# Side-chain changes in a minibinder against a cytochrome c-type biogenesis protein H Ig-like domain

The target was a cytochrome c-type biogenesis protein H Ig-like domain-containing protein from the FCB group, possibly a single domain of it. Its site combined strands, a short helical stretch and loops rich in proline, glycine and methionine.

Target sequence: MSPSAEQASAETAPDEAGAISGTIRLSPEFKTRVPGNAYLYLIARERADGGPPYALKRVPLPQFPYSFTMGQADVGQMFGDGIVMAEIPEMYLIARIDQDGMAMAQPGDLEGTCLQNPIAGGARNLEIVINRAY

Starting 64-residue minibinder: SRRAREEYLQSVRNFIGAFGVPEELIRAYKRGEPDARREILDWLKKNASGRAAEAFIREFEKAQ

Computed backbone of the complex, before any changes:
């Protein structure tokens, strides 16, 4: 392996190996119900029913379908070195559209659960359909 | 840098929101109120569980 290729290859290092990726779709019945100032939250958490996430990504509401990636950079930096995405064997991914910038579910929020849950770090071709309201 | 610090603090606020920390406590923390950190820690210890919560509590206590 050449030294130059070795450095270029290091930019695709193991933390990308733990990244999860896929597509989020919005159910047609909700297309007219989303305000323009909402946020999309991706939440990867330890339990199916809720609780503290391992990783969280907040983006201004995109157009759907939306291609996403969550990696080590989306793991809570405030956890120190305790959580490595590539090493997580089981987590539950959801997507939520929320108006107020807080990730907690509230009446009126729209949500979808990843079809492949539970997933391991590195899972690809994930599918989420936002198809229910709170 | 100052920008990196603000991004970190915003991330902390997003995560504790996802943990379910009451919004009033998050706002108090953003304003720098002197008891906000302790009240958030007390809430988390009572109401949150799992690896992410344990890691957060451990690190958040150290930063006091």
């Amino acid at each position: 392996m050449s030294p130059s290729a070795e450095q270029a290859s290091a930019e695709t290092a193991p933390d990308e190996a733990g990244a999860i990726s896929g597509t989020i779709r919005l159910s047609p019945e909700f297309k007219t119900r989303v305000p323009g100032n909402a946020y999309l939250y991706l939440i990867a958490r330890e339990r199916a029913d809720g609780g503290p996430p391992y990783a969280l990504k907040r983006v201004p509401l995109p157009q759907f379908p939306y291609s996403f990636t969550m990696g080590q950079a989306d793991v809570g930096q405030m956890f120190g070195d305790g959580i490595v995405m590539a090493e997580i064997p089981e987590m539950y991914l959801i997507a939520r559209i929320d108006q107020d910038g807080m990730a907690m579910a509230q009446p009126g929020d729209l949500e979808g659960t990843c079809l492949q849950n539970p997933i391991a770090g590195g899972a690809r071709n994930l599918e989420i359909v936002i198809n229910r309201a709170y | 840098s100052r920008r990196a610090r603000e991004e970190y603090l915003q991330s902390v606020r997003n995560f504790i929101g996802a943990f379910g920390v009451p919004e009033e406590l998050i706002r108090a923390y953003k304003r720098g109120e002197p008891d906000a950190r302790r009240e958030i820690l007390d809430w988390l210890k009572k109401n949150a569980s799992g690896r992410a919560a344990e890691a957060f509590i451990r690190e958040f206590e150290k930063a006091q």

The starting binder engaged mainly through helices 1 and 4. In helix 1, F15 lay against target P53, A55, L56, G76, M78 and F79, while helix 4 covered target P52, Y54 and the M78–G80 loop. Nothing was measured: all structures and outcomes were computed predictions. Each variant was made from the running best, initially the starting design, and compared with it.

## G17L/A52Y/A55V

With G17L/A52Y/A55V, predicted affinity fell sharply. In helix 4, binder A52 had rested on target P52, Y54 and F79, and binder A55 on F79; G17 in helix 1 had only grazed target M102 and M104. The variant could not be placed reliably. Larger side chains may have crowded helix 4, although no change was isolated.

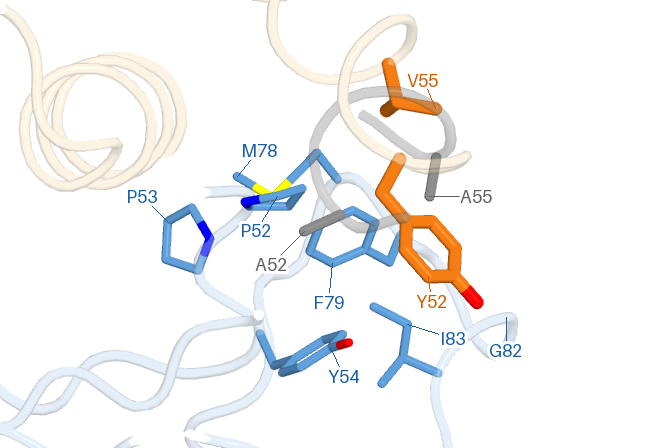
A52Y and A55V near target P52, Y54 and F79, with old side chains gray, new ones orange and target residues blue. Dashes in these pictures mark polar contacts in a single prediction; the text follows the consensus of the predictions, so the two can differ.

## E59L

Given E59L, predicted binding dropped steeply. Binder E59 in helix 4 had lain along target M78, F79 and G80, and the leucine variant had no dependable pose. Nonpolar neighbors were evidently not enough to make leucine a suitable replacement.

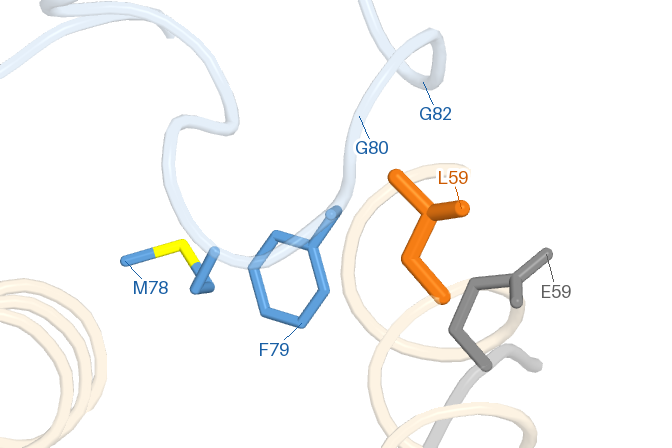
E59L beside target M78, F79 and G80.

## F15L/R51E/E59L

F15L/R51E/E59L was a large predicted regression from the running best. It removed the ring of binder F15 from the hydrophobic patch and reversed the charge of R51 in helix 4, which had hydrogen-bonded through its backbone to target E46. No reliable complex emerged, but E59L alone had done as much, leaving the other effects unresolved.

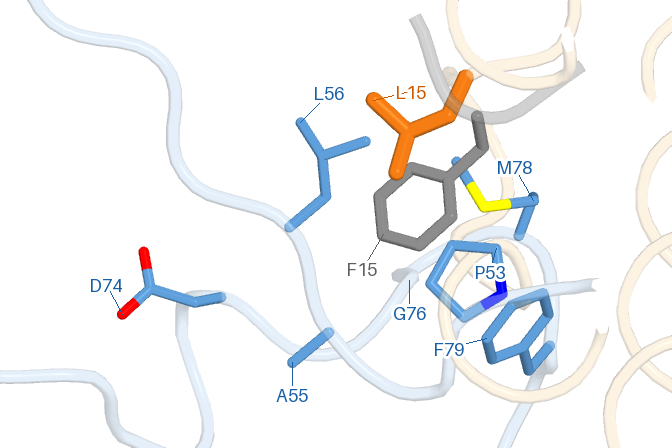
F15L, with the variant laid onto the earlier design's pose, among target P53, L56, M78 and F79.

## R51A

The model indicated that R51A greatly weakened the interface. Besides its bond to target E46, binder R51 had touched target I83; with alanine, the binder's placement became uncertain. Alanine retains the backbone, so the loss probably involved arginine's reach or its positive charge near E46.

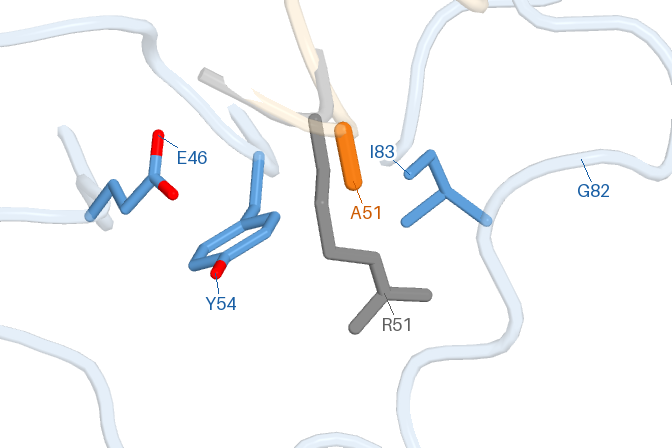
R51A near target E46, Y54 and I83.

## S11D/R51K/A55E

With S11D/R51K/A55E, computed affinity fell far, and no trustworthy pose remained. Binder S11 in helix 1 had only brushed target M78. Lysine kept the charge at binder position 51 but changed its shape, while A55E put a carboxylate where a methyl group had met target F79. That mismatch was a plausible cause, though not a separable one.

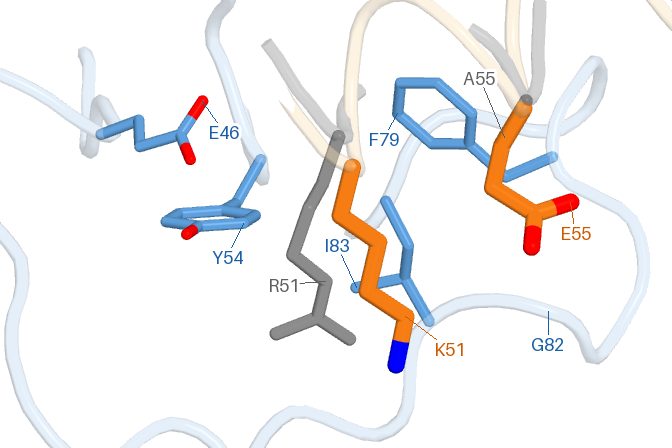
A55E and R51K near target E46, F79 and I83.

## N14V/A53G/E59I

Predicted binding stayed about level given N14V/A53G/E59I, and the changes were not carried forward. Binder V14 in helix 1 still touched target L56, G53 in helix 4 had a looser hold on target P52, and I59 kept only target M78. Binder F15 and F19 lost target F79, whereas R51 gained a hydrogen bond to the target G82 backbone and F56 reached target P52. Gains may have offset losses, but the contacts did not explain why isoleucine was tolerated at 59 when leucine was not.

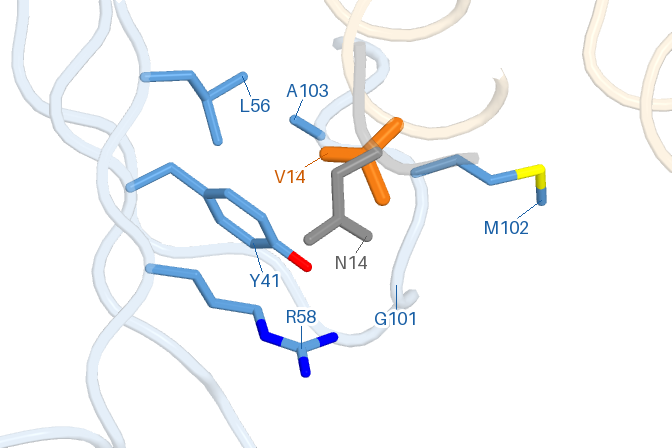
N14V near target Y41, L56 and R58.

## S11L/F56L/E59R

S11L/F56L/E59R was predicted to be a major step back from the running best. Binder F56 and E59 in helix 4 had both contacted target M78 and F79, and the variant lacked a credible docking position. Losing an aromatic ring and reversing a charge beside the same loop may have dislodged the helix; the role of S11L was unknown.

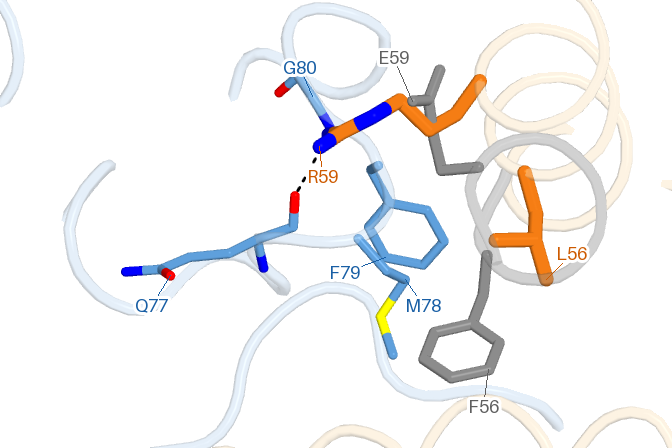
E59R and F56L beside target M78, F79 and G80.

## A53F

In the model, A53F severely weakened the interface. Binder A53 had sat against target P52, and phenylalanine left the binding arrangement uncertain. Because glycine had been tolerated here in combination, the position appeared to have room only for a small residue.

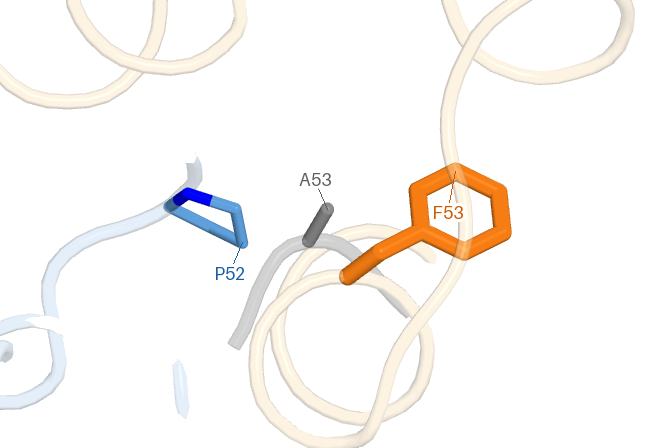
A53F next to target P52.

## R51N

With R51N, expected affinity fell steeply. The contacts of binder R51 with target E46 and I83 gave way to an ill-defined complex. Asparagine is polar but short and neutral, suggesting that polarity alone could not replace arginine in the starting design.

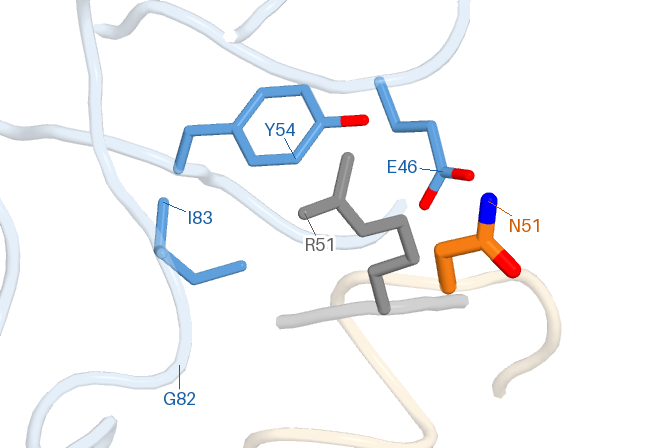
R51N near target E46, G82 and I83.

## V12I/N14S/F15L

Given V12I/N14S/F15L, modelled binding dropped. In helix 1, binder V12 had touched target M78, N14 had touched target L56, and F15 had spanned both. The variant's pose was unreliable. Leucine may have filled the patch less well than phenylalanine, but the accompanying changes could also have contributed.

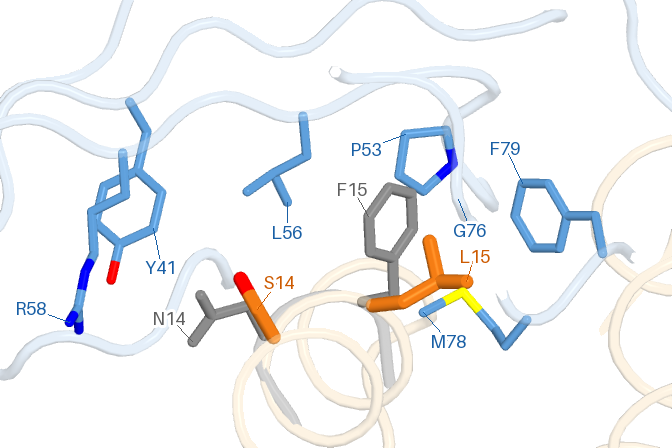
F15L and N14S, with the variant laid onto the earlier design's pose, near target Y41, P53, L56 and M78.

## Y8F/F15Y/F56G

Y8F/F15Y/F56G was a large computed regression, with no settled placement on the target. Binder Y8 in helix 1, which had contacted target Q77, lost its hydroxyl, while F15 gained one in largely nonpolar surroundings. F56G removed the side chain covering target M78 and F79 and introduced a poor helix former. Any of these could have mattered.

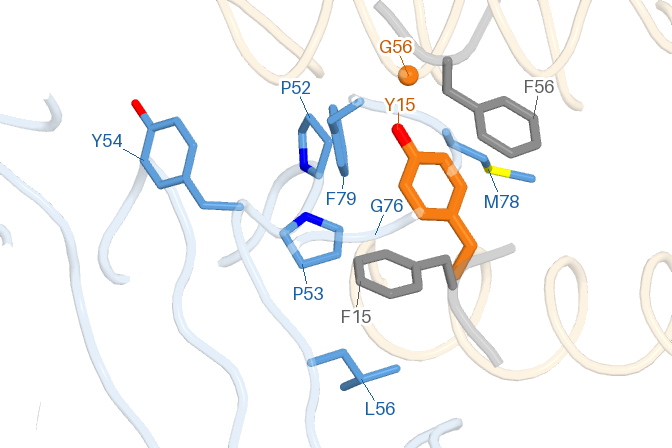
F15Y and F56G near target P53, L56, M78 and F79.

## S11R

According to the model, S11R strengthened the interface, and the variant became the running best. Serine had scarcely reached target M78, whereas arginine hydrogen-bonded to the backbones of target L56 and D74. Its length and hydrogen-bond donors probably suited carbonyl groups beyond serine's reach. Elsewhere, binder Q10 gained a hydrogen bond to the target G101 backbone and binder E23 met target M104, while binder F19 left target F79.

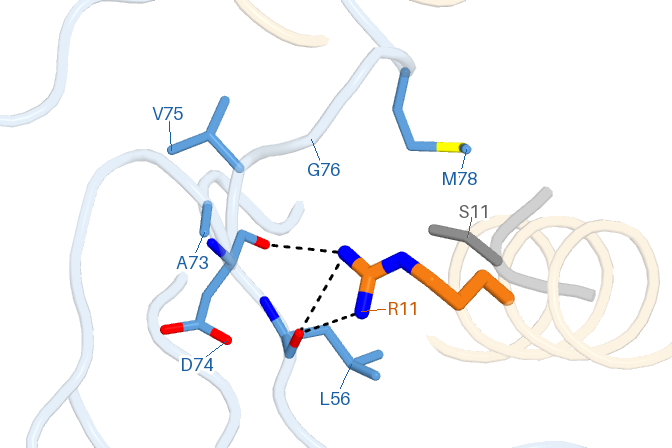
S11R near target L56, D74 and M78.

## A52M

With A52M, predicted affinity fell far below that of the S11R design. Binder A52 had rested against target Y54, and the methionine variant could not be positioned with confidence. A long side chain probably did not fit where helix 4 approached the target closely.

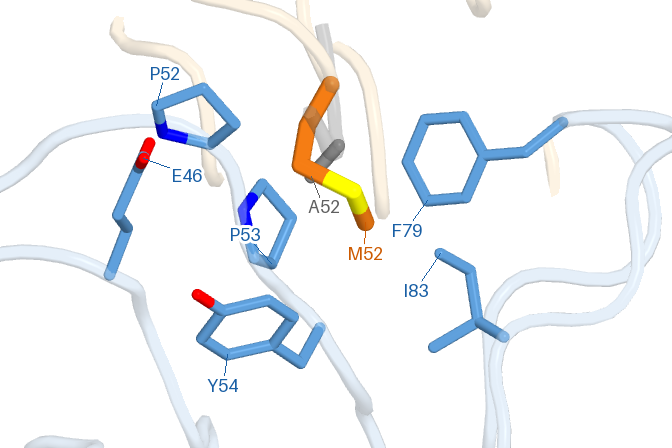
A52M near target P52, Y54, F79 and I83.

## N14D/I16L/E54D

Given N14D/I16L/E54D, predicted binding rose, and all three changes joined S11R in the running best. Binder N14 had contacted target L56 and A103. Aspartate kept L56, lay against and hydrogen-bonded to target Y41, and formed a salt bridge with target R58. Binder A18 also gained target I43 and a backbone-to-backbone hydrogen bond with target A103, and R11 settled against target M78.

Binder positions 16 in helix 1 and 54 in helix 4 had no persistent target contact before or after. A carboxylate complementing Y41 and R58 was therefore the likeliest explanation, although N14D was not tested alone.

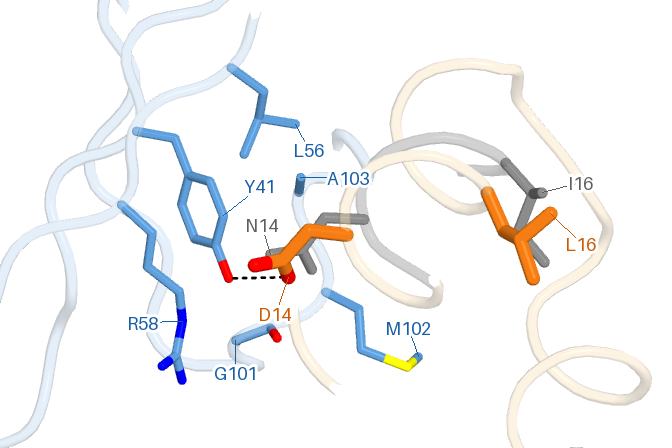
N14D and I16L, with target Y41, L56, R58 and A103.

## A52M on the S11R/N14D/I16L/E54D background

A52M was a large predicted regression from this running best. Alanine had touched target P52 and Y54, and methionine extended to P53, F79 and I83 as well. However, binder F15 lost target A55, and the hydrogen bonds from binder A18 to target A103 and from binder E23 to target Q106 disappeared. The added bulk seemed to gain local contact by shifting the rest of the binder.

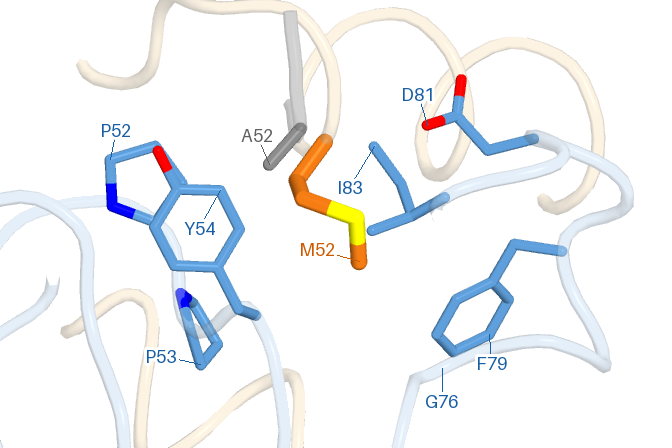
A52M among target P52, P53, Y54, F79 and I83.

## A52M/F56M/K62R

The model showed A52M/F56M/K62R weakening the interface. Binder M52 added target F79 and I83, but M56 kept F79 without the M78 contact that phenylalanine had made. Position 62 in helix 4 stayed clear of the target. Binder E59 lost target F79 and G80, and R11 exchanged its M78 contact for a hydrogen bond to the target V75 backbone. Poorer coverage of the M78–G80 loop may have accounted for the decline.

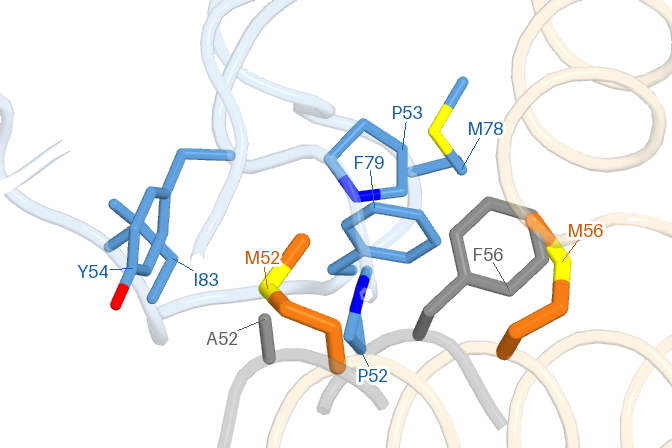
A52M and F56M near target P52, Y54, M78 and F79.

## R11N

With R11N, computed affinity fell. Binder R11 had bonded to the backbones of target L56 and D74 and leaned on M78; asparagine only skimmed target L56, G76 and M78. Like the original serine, it could form hydrogen bonds but was apparently too short to make these.

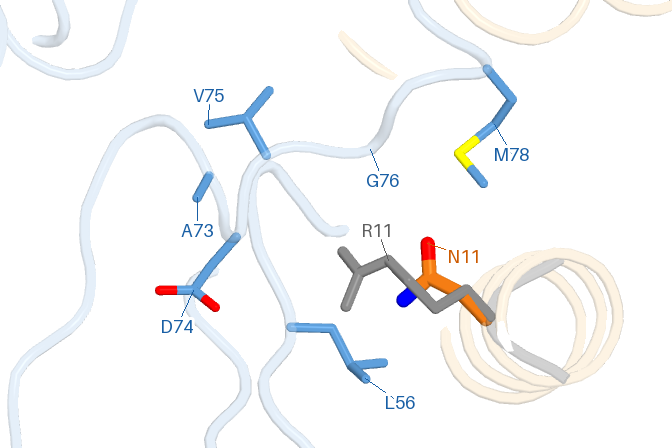
R11N near target L56, D74, G76 and M78.

## A48V/A52M/K62R

Expected binding dropped given A48V/A52M/K62R. Neither binder loop position 48 nor position 62 engaged the target consistently, before or after. Binder M52 and F19 gained target F79, but R11 and V12 lost target M78, and E23 lost its hydrogen bond to target Q106. This again suggested displacement by M52, though the contacts did not explain why the penalty was milder than for A52M alone.

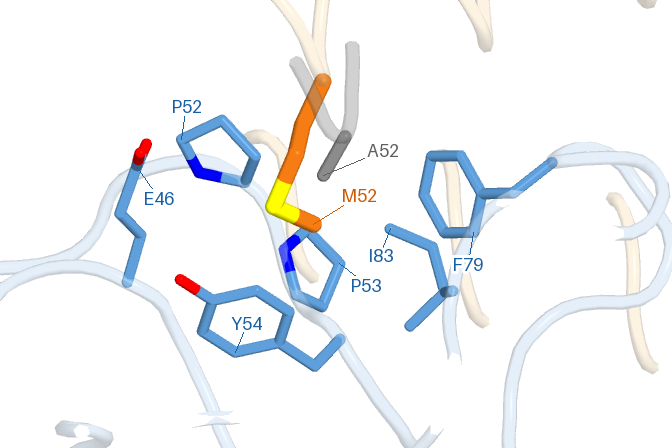
A52M beside target P52, Y54 and F79.

## G20V

G20V was a severe predicted setback from the running best. Binder G20, in the loop after helix 1, had made no lasting target contact, and valine merely grazed target M104. Binder Q10 lost its hydrogen bond to target G101, R11 lost target M78, and A18 lost target I43. Glycine may have allowed a turn that branched valine could not adopt, with consequences along helix 1.

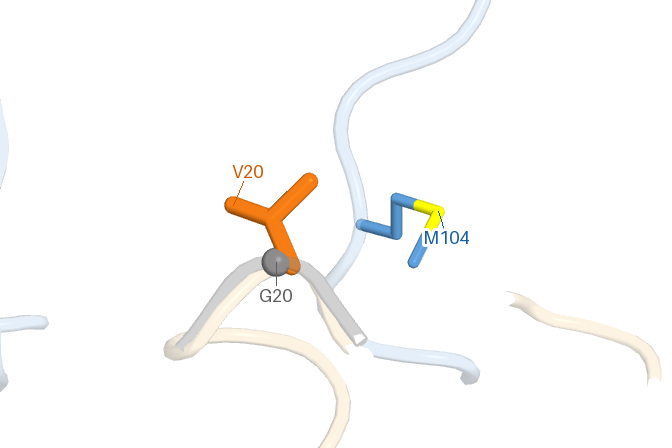
G20V near target M104.

## The overall best design

The best design carried S11R/N14D/I16L/E54D. It was predicted to bind far better than the starting design, with a confidently modelled interface.

Final sequence: SRRAREEYLQRVRDFLGAFGVPEELIRAYKRGEPDARREILDWLKKNASGRAADAFIREFEKAQ

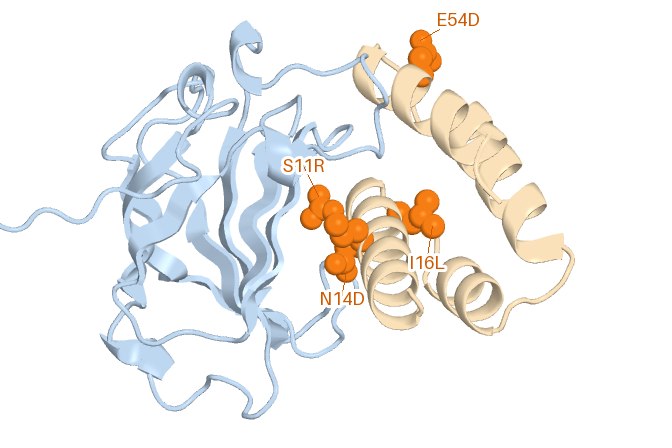
The whole final complex, with the target pale blue, the binder pale orange and side chains that differ from the start as orange spheres.

## What this target wants from a binder

The predictions favored a hydrophobic center with polar anchors around it. Binder F15 and F56 covered target M78 and F79, supported by V12, A55 and E59, while F19 covered target P52 and P53. Every variant replacing F15 or F56 fared worse, although each included other changes.

On helix 1, the predictions favored a long hydrogen-bond donor, arginine, at position 11 to reach the target L56 and D74 backbones. They probably also favored aspartate at 14, facing target Y41 and R58. Binder Q10, A18, E23, I26 and R27 engaged the target's D100–Q106 loop, where R27 formed a salt bridge with D100 and E23 lay close to the same negative charge.

The predictions also favored small residues at binder positions 52 and 53 and keeping glycine at 20. They disfavored bulk at these sites, even when it added local contacts, and disfavored leucine at 59. Replacing R51 was costly in the starting design, although it was not among the final interface contacts. Overall, the favored binder reached nearby polar groups on the target while leaving the close fit of its hydrophobic center largely undisturbed.